# Recognizing a charged, aromatic site on an AlpA family phage regulatory protein

The site on this AlpA family phage regulatory protein poses a mixed chemical problem. Tryptophan rings lie among arginines, glutamates and small hydroxyl-bearing side chains, so a partner must cover nonpolar surface while accommodating charges that are costly to strip of water. Here a helical minibinder of 92 residues is altered step by step. All structures and binding effects described are computed, not measured.

Target sequence: MSDKTFSPPSEELRTKLLARSGQCERLVRESDRRAITGVSRTQWWTLERKRAAPARLKLGCNSVAWRLSDLLAWIEQQGA

Starting binder: HQNISDFLSASEMYRFVNQAIDELIAMEDRGTPLTGQNVYAALTRAARELGLEGIIGAMLREMRRQGRDTAEELIAFVDRVEREADELARQQ

The predicted pose of the binder on its target:
């Protein structure tokens, strides 16, 4: 699992990744985030603190999500 | 040598992990620094809220006695609990 700083992808890359996955952009909550990335909650939080994972979006009252395209970009970065 | 899963169910371990991470995120949102002292207190509160102080609290006290109570070590303990819960759940 990479400790490299995560940089938000360009909109062009986001479009390509979403199309390749056959999905539309959406907000992803913790349970689906774990299923998509394969990373435990503690480890994902640790990566976020190091800025090695996409920044969470705060929806209010401890409600958080991630953009699907950010998660796909993060996965692509692990494969490179 | 001893697994946490020898003392706790997967459900209890997941509840602790979730409560602990929720507490730590809330601390960050408030601007409270994640020092060893603050993380130790948060994990102790999480264990107490769930009635797990006899097991988790004892483990935390032993870590402190051994000088293994930096923020990094305590977060690694939460990670270990989560990994053991995952392993136990996979065996069922």
């Amino acid at each position: 699992m990479s400790d490299k700083t995560f940089s938000p992808p360009s909109e062009e890359l986001r479009t390509k990744l979403l199309a390749r996955s056959g999905q539309c952009e959406r907000l992803v909550r913790e349970s689906d985030r774990r299923a998509i990335t394969g990373v435990s909650r503690t480890q994902w939080w640790t990566l976020e603190r190091k800025r090695a994972a996409p920044a969470r979006l705060k929806l209010g009252c401890n409600s958080v999500a991630w953009r699907l395209s950010d998660l796909l970009a993060w996965i692509e970065q692990q494969g490179a | 040598h001893q697994n946490i899963s020898d003392f706790l169910s997967a459900s209890e371990m997941y509840r602790f992990v979730n409560q602990a991470i929720d507490e730590l995120i809330a601390m960050e949102d408030r601007g409270t620094p994640l020092t060893g002292q603050n993380v130790y207190a948060a994990l102790t509160r999480a264990a107490r809220e769930l009635g797990l102080e006899g097991i988790i609290g004892a483990m935390l006290r032993e870590m402190r006695r051994q000088g293994r109570d930096t923020a990094e070590e305590l977060i690694a303990f939460v990670d270990r609990v989560e990994r053991e819960a995952d392993e136990l759940a996979r065996q069922q």

In the starting model, the binder's helices 1 and 4 supply most of the interface, meeting the target around R41, T42 and W45. Every substitution is in the binder, and each variant is built on and compared with the incumbent, the best design so far.

## 1. L24F

If the binder takes on L24F, its engagement with the target will likely be enhanced. Both leucine and phenylalanine at this helix 1 position rest against target W45, but the aromatic ring plausibly offers the indole a broader surface. Binder E28 also gains a salt bridge to target R56. This variant becomes the incumbent.

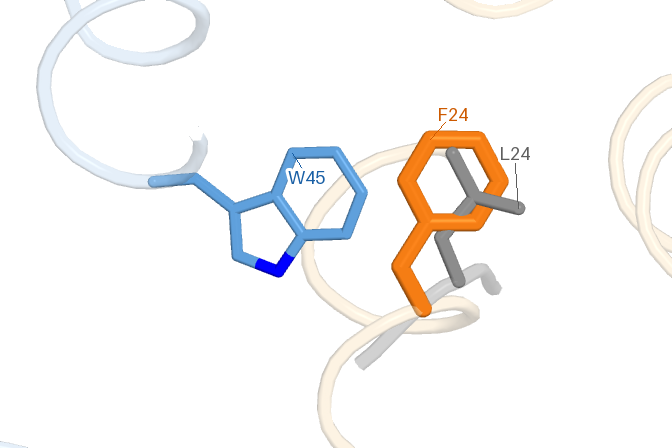
L24F beside target W45, with the old side chain in gray, the new one in orange and target residues in blue. The close-ups each come from a single predicted structure, whose polar contacts are dashed; the text follows the consensus of the predictions, so the two can differ.

## 2. V39L

V39L is probably a neutral change. Neither side chain at this helix 2 position keeps steady contact with the target. Elsewhere, binder N18 gains a backbone hydrogen bond with target R41, while binder E28 loses its salt bridge to target R49. The incumbent stays.

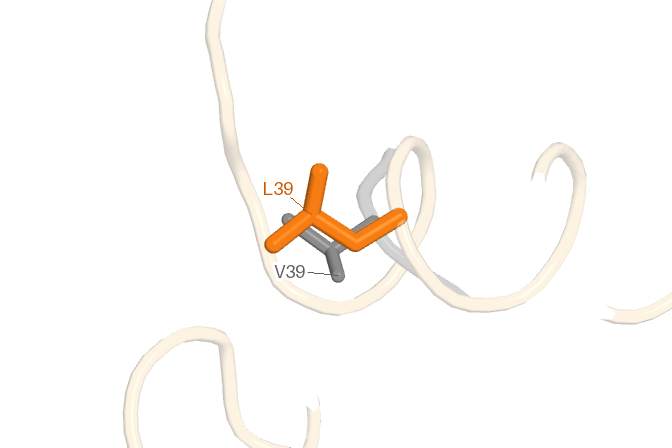
V39L, with no target residue near enough to be drawn.

## 3. V78K

In comparison to the incumbent, the binder carrying V78K shows a large predicted loss of affinity. The helix 4 valine only grazes target T42, and with lysine no reliable binding arrangement emerges. A long, positive side chain may be hard to accommodate so near an arginine-rich surface. The substitution is discarded.

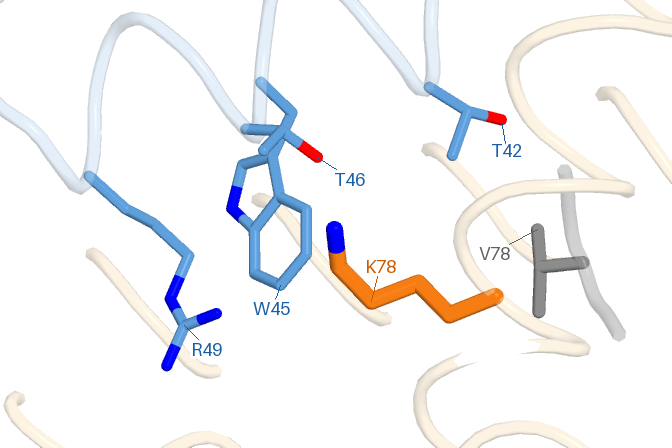
V78K laid onto the earlier design's pose, with target T42, W45, T46 and R49.

## 4. I75F

When I75F is introduced, the modelled complex is about as tight as before. Isoleucine on helix 4 touches target W45, and phenylalanine reaches target R49 as well. Binder D79 gains a hydrogen bond to target T42, but binder E28 loses its hold on target W45 and R56. These shifts may cancel, and isoleucine is retained.

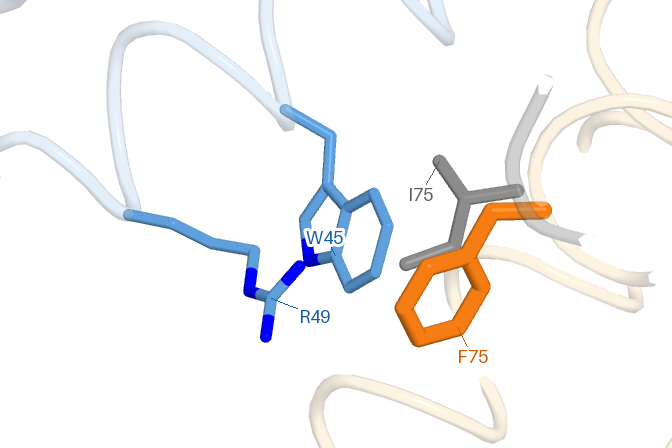
I75F with target W45 and R49.

## 5. D79A and E82A

With D79A and E82A in place, predicted binding falls sharply. On helix 4, D79 lies against target T42, while E82 pairs with target R34 and hydrogen-bonds to S40, T42 and the backbone of R41 and T42. Alanine cannot supply this network, and the variant cannot be placed on the target with confidence. E82 is the likelier cause, though the two are not tested separately. Both acids stay.

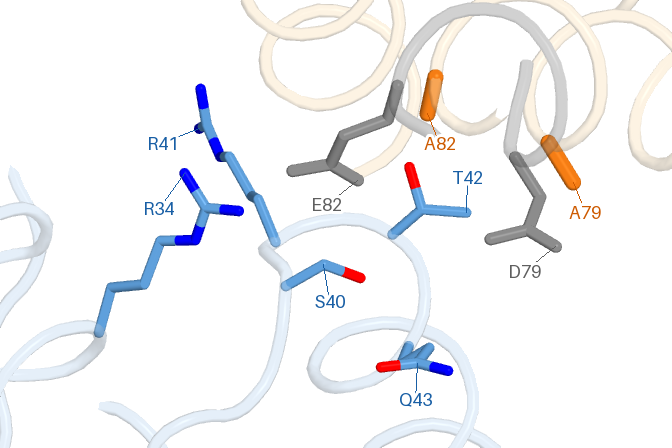
E82A and D79A with target R34, S40, R41, T42 and Q43.

## 6. I25M and E73A

The combination of I25M and E73A is predicted to enhance affinity. On helix 1, isoleucine touches target W45 and R56; the longer, flexible methionine keeps R56 and exchanges W45 for V64 on a target strand. Binder N18 also settles against target R41. Position 73 on helix 4 has no steady target contact in either form, which points toward methionine without isolating it. Both substitutions enter the incumbent.

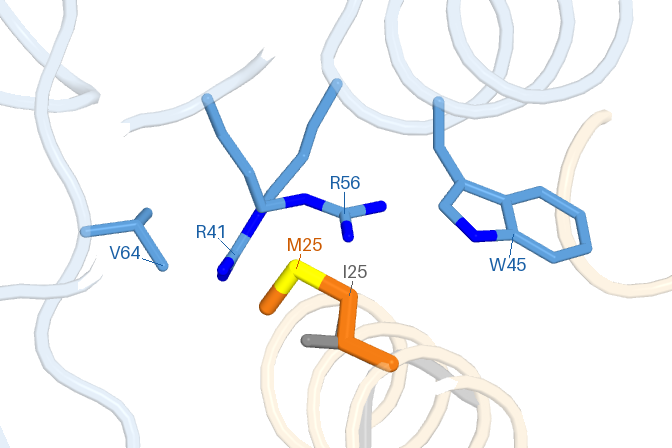
I25M with target R41, W45, R56 and V64.

## 7. F24L and E82Q

If the binder takes on F24L and E82Q, its engagement will likely be severely impaired. Leucine still touches target W45 but undoes the earlier gain. Glutamine has glutamate's shape without its charge: it keeps a hydrogen bond to the backbone of target R41, yet loses the R34 salt bridge and the hydrogen bonds to S40 and T42. Binder M25 also leaves target V64. Both substitutions may contribute, and neither is kept.

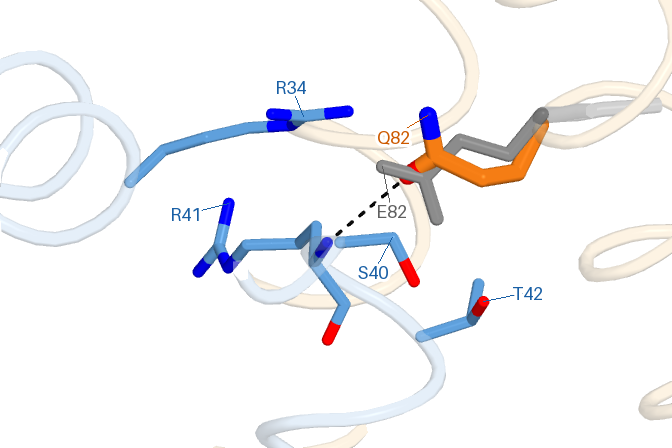
E82Q with target R34, S40, R41 and T42.

## 8. D22L and I75Y

D22L with I75Y probably makes a much worse binder. On helix 1, leucine gives up the aspartate's salt bridge to target R41 and touches target N62 instead. Binder N18 loses R41 too, and binder I21 loses target T42. Tyrosine 75 still meets target W45. Since phenylalanine is tolerated there, suspicion falls on position 22, although the added hydroxyl is not cleared. The incumbent stands.

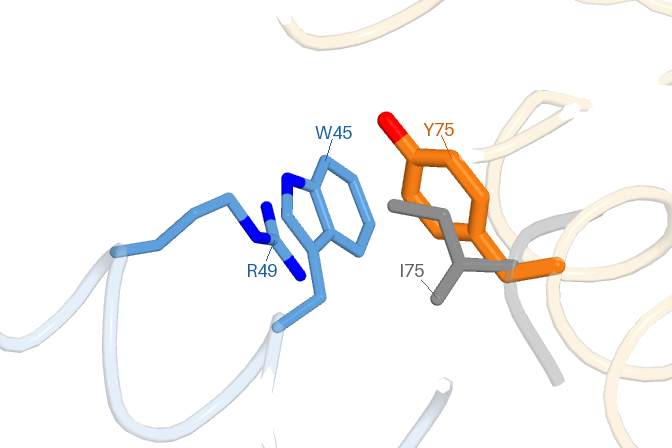
I75Y with target W45 and R49.

## 9. D22K and E82D

Relative to the incumbent, the binder carrying D22K and E82D shows a large computed loss of affinity. Lysine replaces an acid paired with target R41 by a like charge and merely brushes target N62. Binder N18 and I21 lose the same contacts as with D22L. The shorter aspartate at 82 preserves the salt bridge and hydrogen bonds, so the charge reversal seems the stronger explanation, though it is not isolated. Neither substitution is retained.

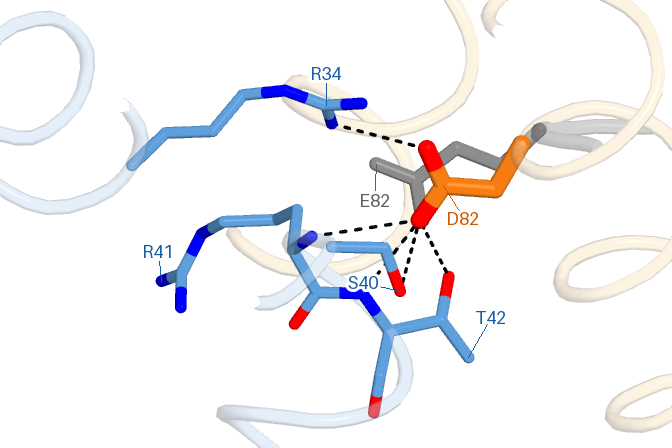
E82D with target R34, S40, R41 and T42.

## 10. L34M

When L34M is introduced, the predicted complex is essentially no different. The binder's loop leucine touches target W45, and methionine adds target R49, while binder D29 loses its close packing with target K58. Either nonpolar side chain appears adequate here, and leucine remains.

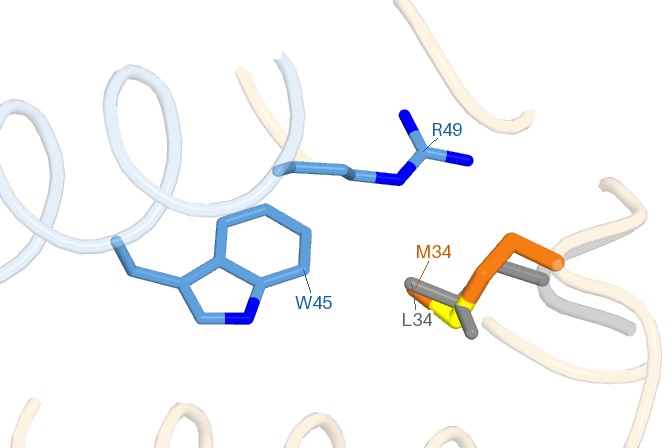
L34M with target W45 and R49.

## 11. E28M and D29Y

With E28M and D29Y in place, modelled binding falls steeply. On helix 1, methionine keeps contact with target W45 but loses the glutamate's hydrogen bond to it and the salt bridge to target R56. Tyrosine only skims target K58, with which the aspartate pairs. New nonpolar contacts from binder M25 and L34 apparently cannot compensate for removing acids from a basic patch. The variant is set aside.

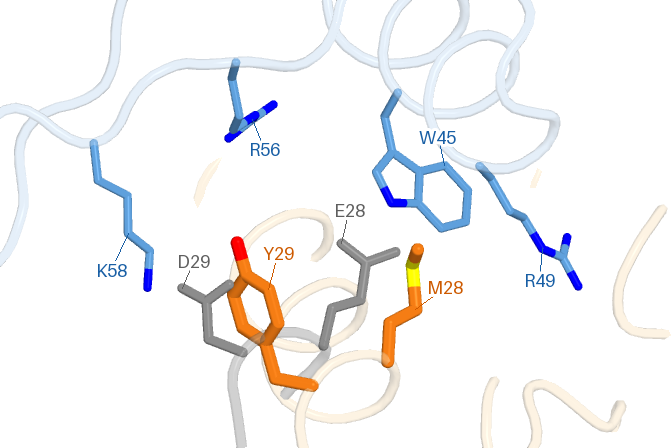
E28M and D29Y with target W45, R49, R56 and K58.

## 12. M25R and A46I

M25R together with A46I is predicted to enhance affinity. Arginine keeps methionine's contacts with target R56 and V64, adds W45 and W66, forms salt bridges to E30 and E48, and makes a backbone hydrogen bond with R56. These gains seem to outweigh the nearby like charge of R56 and the loss of binder D22's salt bridge to target R41. Binder position 46 on helix 2 has no steady target contact before or after, though an indirect contribution remains possible. Both substitutions are carried forward.

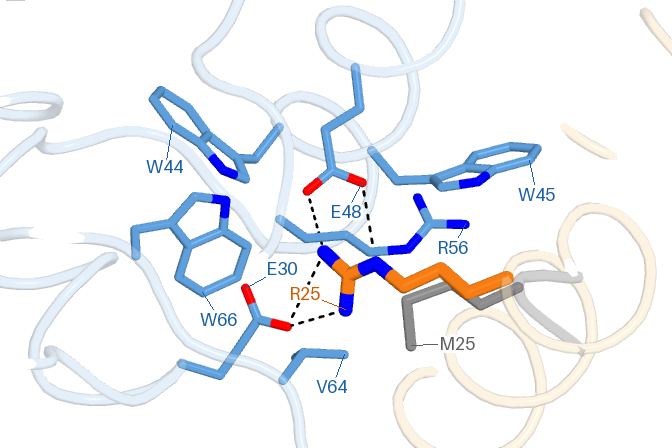
M25R with target E30, W44, W45, E48, R56, V64 and W66.

## 13. E82Y and D86E

If the binder takes on E82Y and D86E, its engagement will likely be greatly impaired. Tyrosine retains only a contact with target S40 from the glutamate's whole network. Further along helix 4, the longer acid at 86 scarcely meets target R34, leaving that arginine without either former salt bridge. Binder D22 pairs with target R41 again, evidently too little to compensate. The incumbent is unchanged.

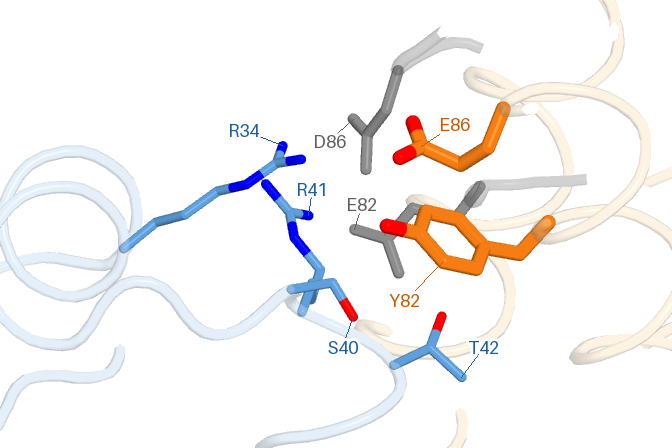
E82Y and D86E with target R34, S40, R41 and T42.

## 14. Y14K

Y14K probably leaves affinity about where it is. The helix 1 tyrosine has only a glancing contact with target R34, and lysine makes no lasting contact, so little appears to be at stake. Tyrosine stays.

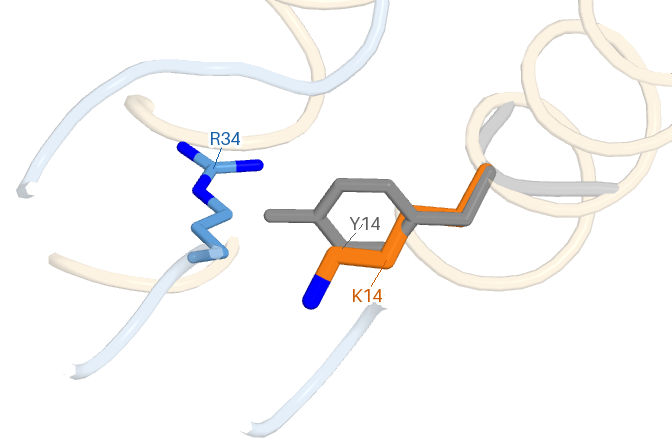
Y14K with target R34.

## 15. E28L

Compared with the incumbent, the binder carrying E28L shows a large predicted loss of affinity. Leucine still touches target W45 but cannot accept its hydrogen bond or pair with target R49 and R56. Binder R25 also loses target V64 and its backbone hydrogen bond with R56. This lone substitution suggests that the carboxylate both binds the target and helps seat R25 among positive charges. Glutamate is kept.

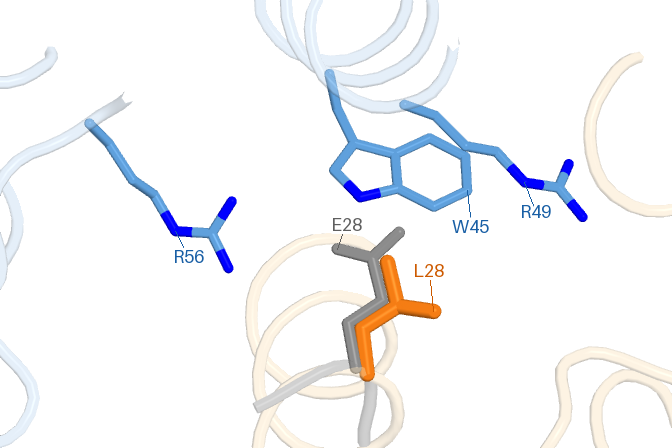
E28L with target W45, R49 and R56.

## 16. R25Y and E28M

When R25Y and E28M are introduced, the computed complex is far weaker. Tyrosine touches target W45 and R56 and hydrogen-bonds to E48, but forfeits arginine's salt bridges and its reach to V64 and W66. Methionine again removes the polar contacts of position 28. Because E28L alone is so costly in the model, tyrosine's share is uncertain. Neither substitution is adopted.

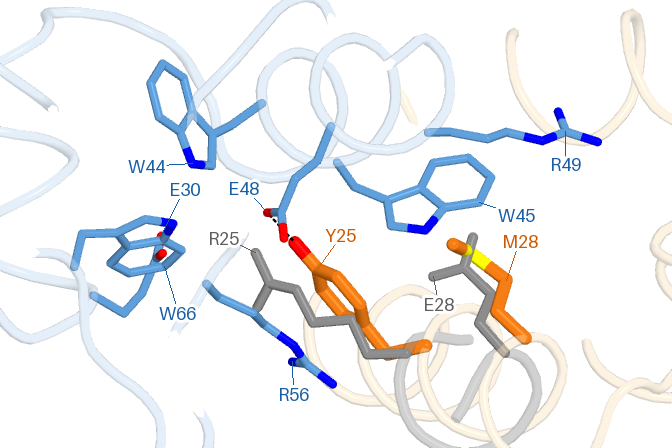
R25Y and E28M with target E30, W44, W45, E48, R49, R56 and W66.

## The resulting design

The best design overall is variant 12, which differs from the start by L24F, I25R, A46I and E73A. It is predicted to bind far better than the starting binder, with a confidently modelled interface.

Final binder: HQNISDFLSASEMYRFVNQAIDEFRAMEDRGTPLTGQNVYAALTRIARELGLEGIIGAMLREMRRQGRDTAEALIAFVDRVEREADELARQQ

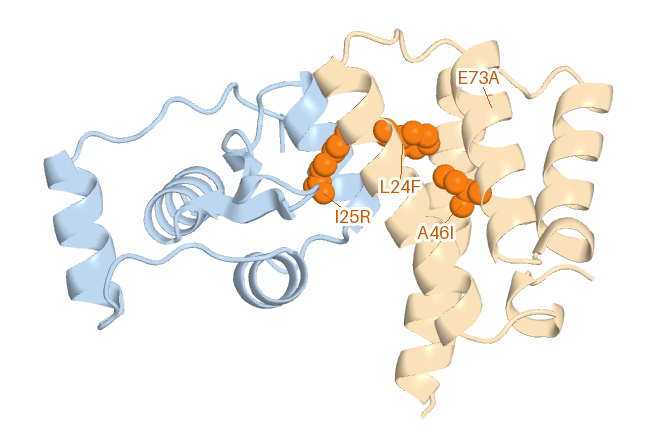
The whole final complex, with the target in pale blue, the binder in pale orange and side chains that differ from the start as orange spheres.

## What this target wants from a binder

The predictions favor nonpolar cover for target W45, supplied by binder I21, F24, L34 and I75. Phenylalanine is preferred to leucine at 24, whereas L34M and I75F bring no clear benefit. At binder position 25 they favor a long side chain reaching target V64, especially arginine, which also finds target E30 and E48.

Around this center, the predictions favor well-placed acids. Binder E28 serves target W45, R49 and R56, with binder D29 nearby pairing with R56 and K58. Binder E82 engages target R34 and the S40–T42 segment, flanked by binder D79 and D86. The case for E28 is direct, while that for the other acids rests on combined substitutions. Binder D22 also seems worth keeping, although its salt bridge is absent from the final model, where binder N18 holds target R41.

The predictions argue against lysine at binder position 78, against uncharged replacements at 28 and 82, and, less directly, against leucine or lysine at 22. Positive charge appears useful where target acids can receive it, and added nonpolar bulk appears a poor exchange for a carboxylate that already has partners.